The target is thioredoxin from Pseudonocardia.

Target sequence: MARTRIRELVVVHDARCATCSRIAQELPGCVTVRVRARSCREPRLAEIYPNLPADVAGCWVPAVGVVRTDGQVRWWPGMRGVLGIAPVLRPGSLPVAVRLLREAVAARR

Starting antibody Fv, numbered sequentially along each chain: VH: QVQLVQSGAEVKKPGASVKVSCKASGYISVFRITHWVRQAPGQGLEWIGEFILVLGYTNYNEKFKSKATMTVDTSTNTAYMELSSLRSEDTAVYYCASAAVNLGAIALDYWGQGTLVTVSS VL: DIQMTQSPSSLSASVGDRVTITCSASSSIYDAYWYQQKPGKAPKLLIYDTSNLESGVPSRFSGSGSGTDYTFTISSLQPEDIATYYCQQDSANSLTFGQGTKVEIK

Folding the sequences together gives this model.
Amino acid sequence: MARTRIRELVVVHDARCATCSRIAQELPGCVTVRVRARSCREPRLAEIYPNLPADVAGCWVPAVGVVRTDGQVRWWPGMRGVLGIAPVLRPGSLPVAVRLLREAVAARR
Amino acid sequence: QVQLVQSGAEVKKPGASVKVSCKASGYISVFRITHWVRQAPGQGLEWIGEFILVLGYTNYNEKFKSKATMTVDTSTNTAYMELSSLRSEDTAVYYCASAAVNLGAIALDYWGQGTLVTVSS
Amino acid sequence: DIQMTQSPSSLSASVGDRVTITCSASSSIYDAYWYQQKPGKAPKLLIYDTSNLESGVPSRFSGSGSGTDYTFTISSLQPEDIATYYCQQDSANSLTFGQGTKVEIK
């Protein structure tokens, strides 16, 4: 626990969906680390992230990726994304973060 | 520190239902996840599902989706698991276990004492 | 779901022996977790995030591995280590346990 730190978050969303993009725009204000936004529509996204879940790569579900200081990325698809956000969440930001995630999951595609 | 105390052993007939409780005491983070795990006599551990407290969200092992219903009463810090349509192969010790998400890890760091459910004719 | 295959299913060793248990995942996982269960008791977490000792766990226990292959080691087996040991994964939105390894003393 104390030995591994989170370097940044990655949010994979469908950039063709405006409501799906709100999490990319607003989550950075909810957390203490950098948030990198990626689109499931990007060519070769799975080459950039070789452990990206297939349903995320196929634009079926958004995901939060937790990039550790050792370079490993752990993916939290769908509503379990809140578990990826929790360790880096700013005080008072939980309701906003949960709402953003629910919007992205519900809007998928 | 968290302590989990489960309800007592149950004996049921096939076709009945049972509801097992798991009372948590001590500090309980909203990010705590309650897991249910069963162990048939002489067998290994089998995950039933999880309840993610902050979301009110349940994620079931597909095998148990039509068998188990998990709930939490936040006013009493008590998790419940109800098993329906019991059969003899549901005879097992049922454990609740708690996990806290820290730095992306899900480890079952606290366990209840187990509840033996016996299903017999 | 990701299957976890433990090896061996049981072993018998002398006090002081080095004991190694392996766990092979059907596809790549993020981390492995190791539990000890004594008869009539709930499982007890020993190792989290592949290699980290839980608080209060003796230093003779260790874990390592990556990808699909994970190893749990007892460097010098003690009489109180008689138990069944389980690996666990939490990748792919589910938890899966290995079938267990029963450790006995000769």

Everything said here about structures and binding comes from computational prediction, not measurement.

## Variant 1

In this binder, heavy-chain L55Q with light-chain D31Y and D90K was predicted to reduce binding sharply. No reliable pose emerged. Heavy-chain L55 had packed against target M79, V82 and V98, while light-chain D90 formed a salt bridge with target R74. Glutamine probably suited that hydrophobic patch poorly, and lysine would repel the arginine. The starting design remained the template, the best design so far.

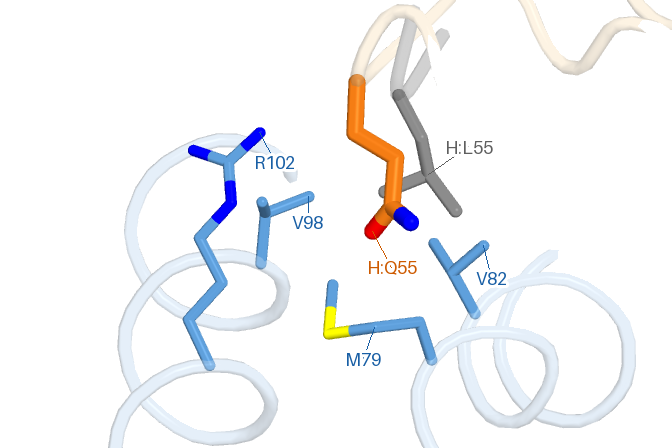
Heavy-chain L55Q near target M79, V82 and V98, overlaid on the template's pose, with the old side chain gray, the new one orange and target residues blue. In every panel, a dashed line is a polar contact in that particular model; the discussion ignores those that don't recur across predictions.

## Variant 2

Should heavy-chain L103V and light-chain Y30R and D90S be adopted, the target would be held far more weakly, the prediction indicated. The pose was again uncertain. Light-chain Y30 had lain against target R74 and hydrogen-bonded to the W75 backbone. Adding positive charge there while removing the neighboring acid plausibly outweighed shortening heavy-chain L103, which had contacted target I6.

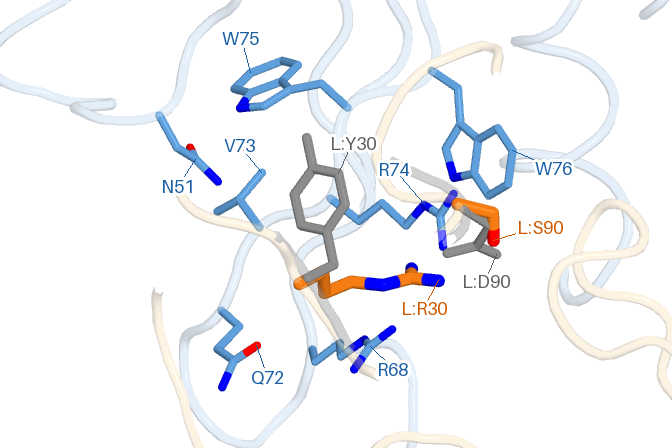
Light-chain Y30R and D90S near target R74 and W75, overlaid on the template's pose.

## Variant 3

With heavy-chain F31L and G104D and light-chain N93S, predicted binding came out weaker than for the template. Heavy-chain position 31 lost its packing on target A86 and L94, and position 104 its backbone hydrogen bond to R74. Light-chain S93, shorter than asparagine, lost the hydrogen bond to target R80. No single mutation could be blamed.

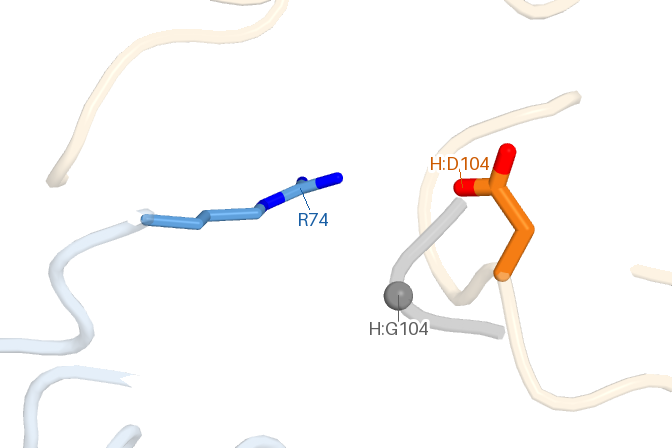
Heavy-chain G104D beside target R74.

## Variant 4

In this binder, heavy-chain F31Y, V54M and L55F left predicted binding essentially unaltered. F55 kept leucine's hydrophobic partners, but Y31 lost steady contact and M54 only brushed target V82 and L94, where valine had packed. New contacts, including a backbone hydrogen bond from light-chain A92 to target R80, may have compensated. The template stayed.

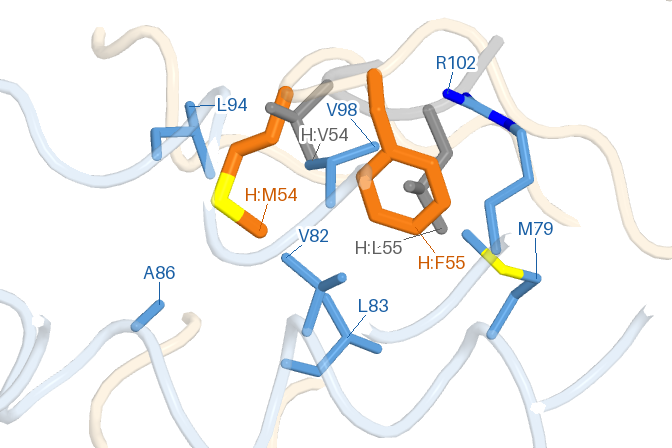
Heavy-chain L55F and V54M with target M79, V82, L94 and V98.

## Variant 5

Should heavy-chain L55F and G104M and light-chain D31W be adopted, a looser hold on the target would be expected. Both M104 and W31 packed against target R74, and F55 retained its patch. However, heavy-chain I52 and V101 came off target L83, and light-chain Y30 lost its hydrogen bond to target W75. The added bulk may have shifted the fit.

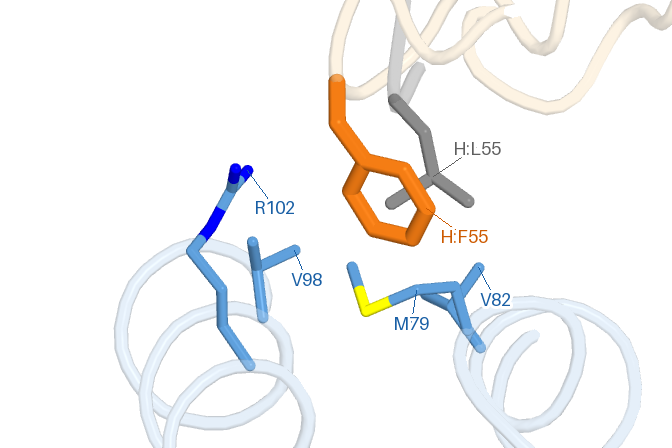
Heavy-chain L55F with target M79, V82 and V98.

## Variant 6

With heavy-chain I52S and light-chain Y30R and Y33V, computed binding came out far weaker than for the template. No dependable pose was found. Serine removed a hydrophobic partner of target L83, and light-chain R30 again put positive charge near target R74. Light-chain Y33 had only grazed that arginine.

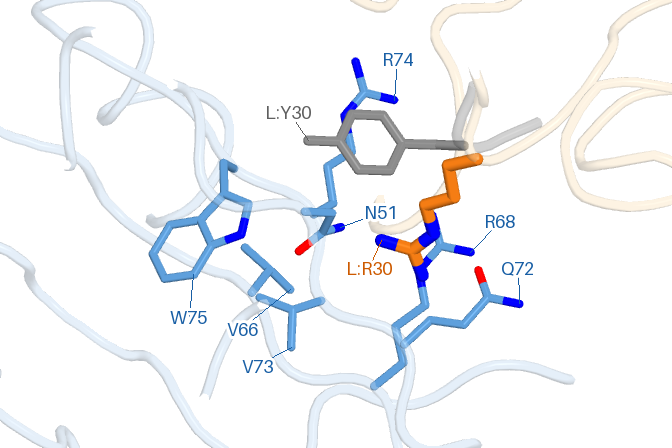
Light-chain Y30R near target R68, R74 and W75, overlaid on the template's pose.

## Variant 7

In this binder, heavy-chain V101I made no real difference to predicted binding. The larger side chain kept target L83 and reached A86 and P87. Lost packing of heavy-chain L103 on target I6 and light-chain N93 on target R80 perhaps canceled the gain, and the mutation was set aside.

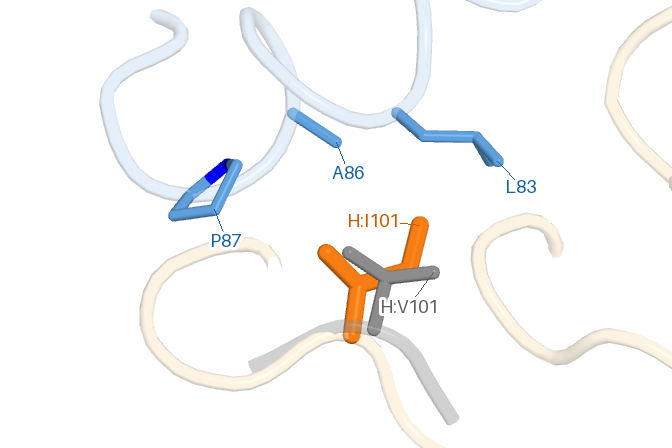
Heavy-chain V101I with target L83, A86 and P87.

## Variant 8

Should heavy-chain V54F and L55W and light-chain Y30L be adopted, the target would be held more weakly, according to the model. W55 still covered the hydrophobic patch, but F54 lost valine's contacts, suggesting limited room. Light-chain L30 packed on target R68, Q72 and R74 but had no hydroxyl to offer W75. The hydrogen bond from light-chain N93 to target R80 also disappeared.

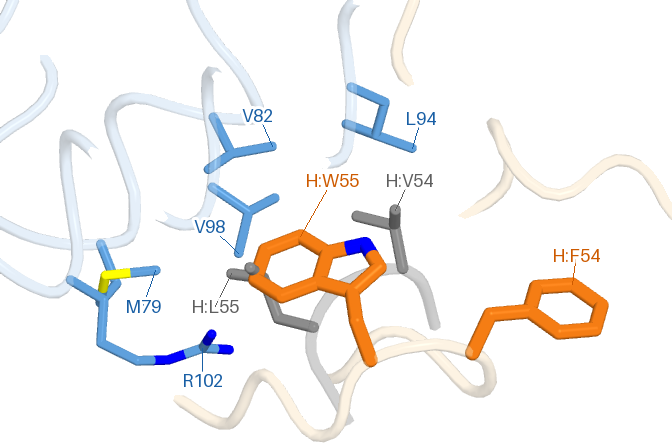
Heavy-chain L55W and V54F with target M79, V82, L94 and V98.

## Variant 9

With heavy-chain N102G, predicted binding came out about equal to the template's. Both residues merely skimmed target P87, so the side chain apparently contributed little. Asparagine was retained.

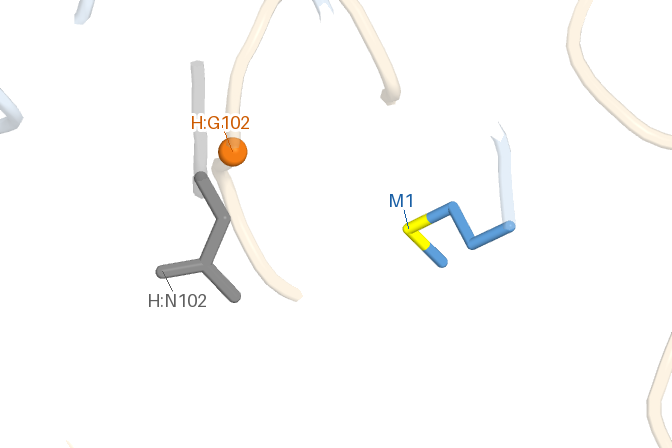
Heavy-chain N102G with target M1.

## Variant 10

In this binder, heavy-chain L55V was predicted to boost binding. Valine preserved the packing on target M79, V82 and V98, and its backbone gained a hydrogen bond to target R102. Heavy-chain I52 also reached target R80, although L103 left target I6. The shorter hydrophobic side chain may have let CDR-H2 settle closer. This variant became the template.

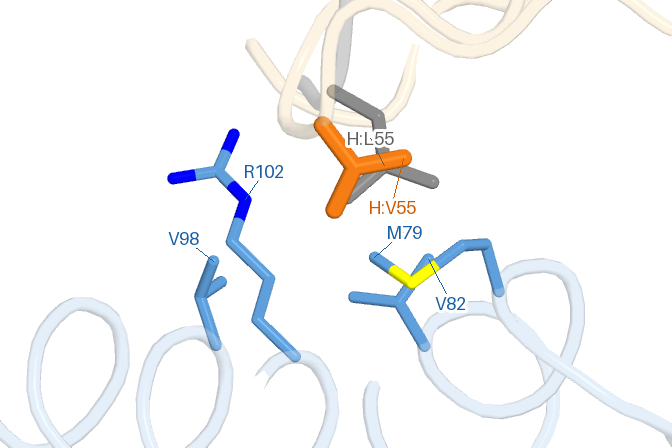
Heavy-chain L55V with target M79, V82, V98 and R102.

## Variant 11

Should heavy-chain V54T and light-chain Y48D and D90M be adopted, a much weaker hold would be expected. Methionine gave up the salt bridge and backbone hydrogen bond to target R74, and light-chain N93 came off target R80. The more polar heavy-chain T54 lost target V82 and L94. New salt bridges from light-chain D48 and D49 to target R3 apparently could not compensate.

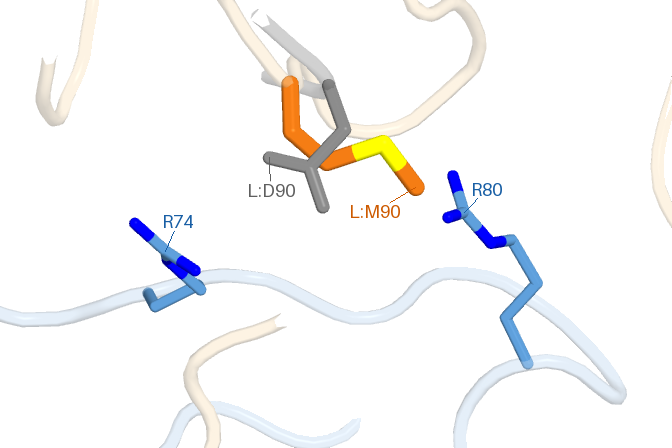
Light-chain D90M with target R74 and R80.

## Variant 12

With heavy-chain V30L and light-chain Y48H and N52V, modelled binding roughly matched the template's. Heavy-chain position 30 grazed target L94 either way, and the light-chain mutations removed only faint contacts with target M1 and A2. These edge positions seemed tolerant, and none of the mutations was kept.

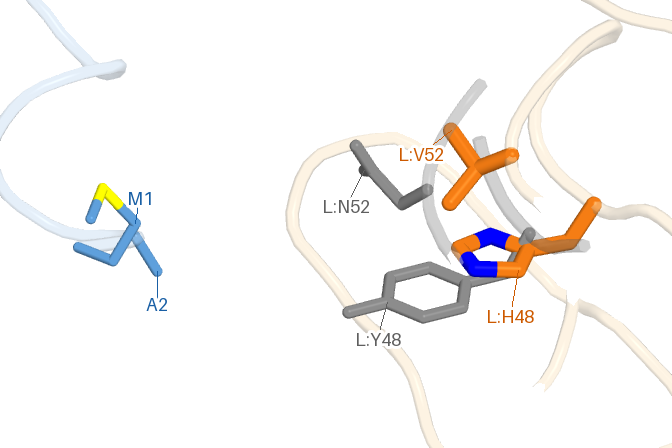
Light-chain Y48H and N52V near target M1 and A2.

## Variant 13

In this binder, heavy-chain G56D, N102F and G104F boosted predicted binding. F104 packed against target V66 and R68, whereas glycine had only brushed W76 and P87. Positions 56 and 102 had no steady contact before or after. The new packing was a plausible cause, though untested alone, and all three mutations entered the template.

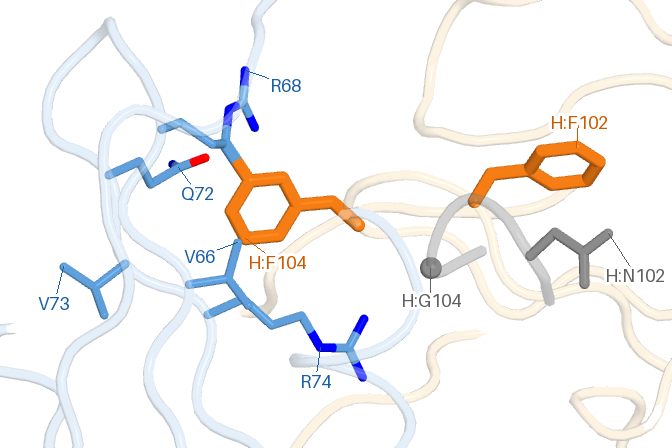
Heavy-chain G104F and N102F with target V66, R68 and R74.

## Variant 14

Should heavy-chain Y57Q, F104L and I106T be adopted, the computed hold on the target would weaken. Replacing the aromatic rings cost position 57 most of its contact with target M79, and position 104 its packing on V66 and R68. T106 still met target W76. Light-chain D90 and N93 also lost hydrogen bonds to target R74 and R80, respectively, so the cause may have been shared.

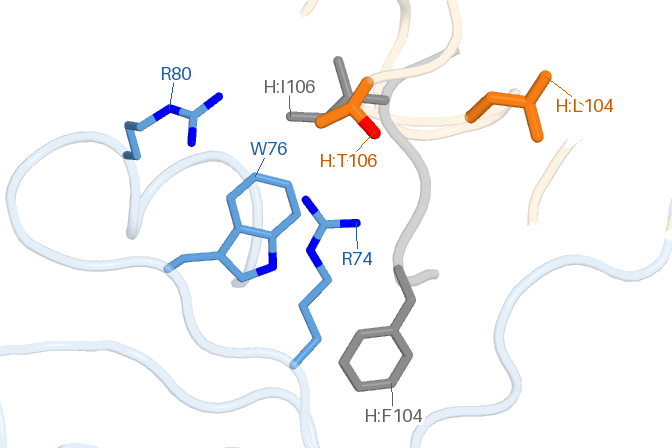
Heavy-chain F104L and I106T with target R74, W76 and R80.

## Variant 15

With heavy-chain F31L, V101I and F104D, predicted binding came out stronger than for the template. I101 packed on target L83 and A86, where valine had only grazed L83. Yet L31 lost phenylalanine's packing on target A86 and L94, and D104 made no steady contact, so the contacts did not fully explain the gain. Aspartate may have suited the arginine-rich surroundings.

All three mutations joined the template. L31 and D104 had also appeared in variant 3, and I101 in variant 7, suggesting that their value depended on the accompanying residues.

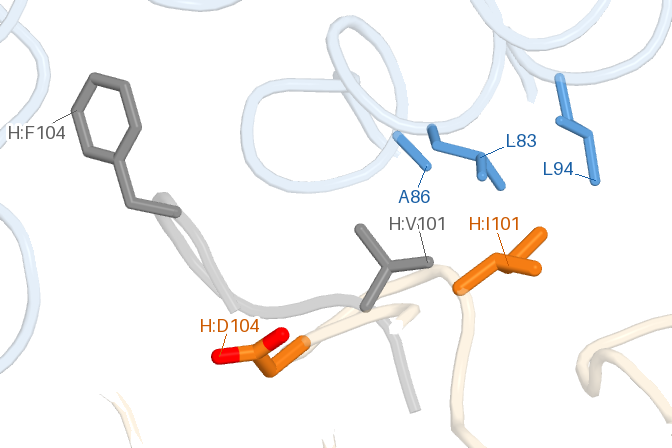
Heavy-chain F104D and V101I with target L83, A86 and L94.

## Variant 16

In this binder, light-chain N52S did not appreciably alter predicted binding. Serine lost only asparagine's glancing contacts with target A2 and R3, and the template was unchanged.

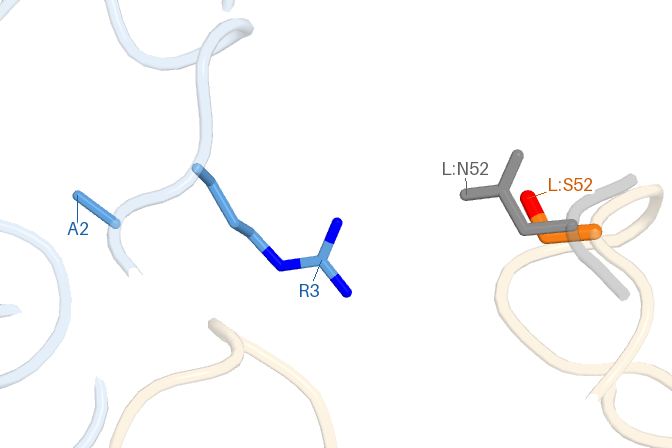
Light-chain N52S near target A2 and R3.

## What the predictions favored

Variant 15 was the best design, with a confidently modelled interface and far stronger predicted binding than the start. It carried heavy-chain F31L, L55V, G56D, V101I, N102F and G104D.

Final sequence: VH: QVQLVQSGAEVKKPGASVKVSCKASGYISVLRITHWVRQAPGQGLEWIGEFILVVDYTNYNEKFKSKATMTVDTSTNTAYMELSSLRSEDTAVYYCASAAIFLDAIALDYWGQGTLVTVSS VL: DIQMTQSPSSLSASVGDRVTITCSASSSIYDAYWYQQKPGKAPKLLIYDTSNLESGVPSRFSGSGSGTDYTFTISSLQPEDIATYYCQQDSANSLTFGQGTKVEIK

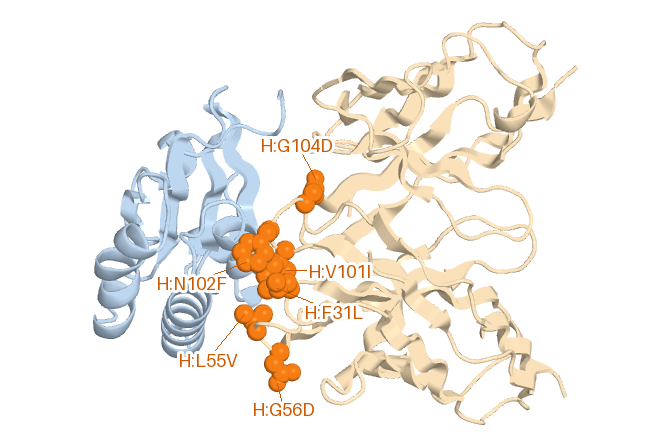
The final complex, with the target pale blue, the binder pale orange and side chains differing from the start as orange spheres.

On the target's helical surface (M79, V82, L83, A86, L94 and V98), the predictions favored hydrophobic partners: heavy-chain I33, I52, V54, V55, Y57 and I101. Compact valines suited positions 54 and 55, and L55V was the only mutation to improve predicted binding alone.

The target's arginines called for acids and hydrogen-bonding groups. In the final model, heavy-chain E50 paired with target R80, light-chain D90 with R74 and R80, and light-chain D31 with R68. Light-chain N93 hydrogen-bonded to target R80, while light-chain Y30 packed on R74 and bonded to the W75 backbone.

The predictions argued against replacing light-chain D90 or Y30, especially with basic residues, and against polar residues at heavy-chain 52, 54 and 55, although all of these were tested only in combination.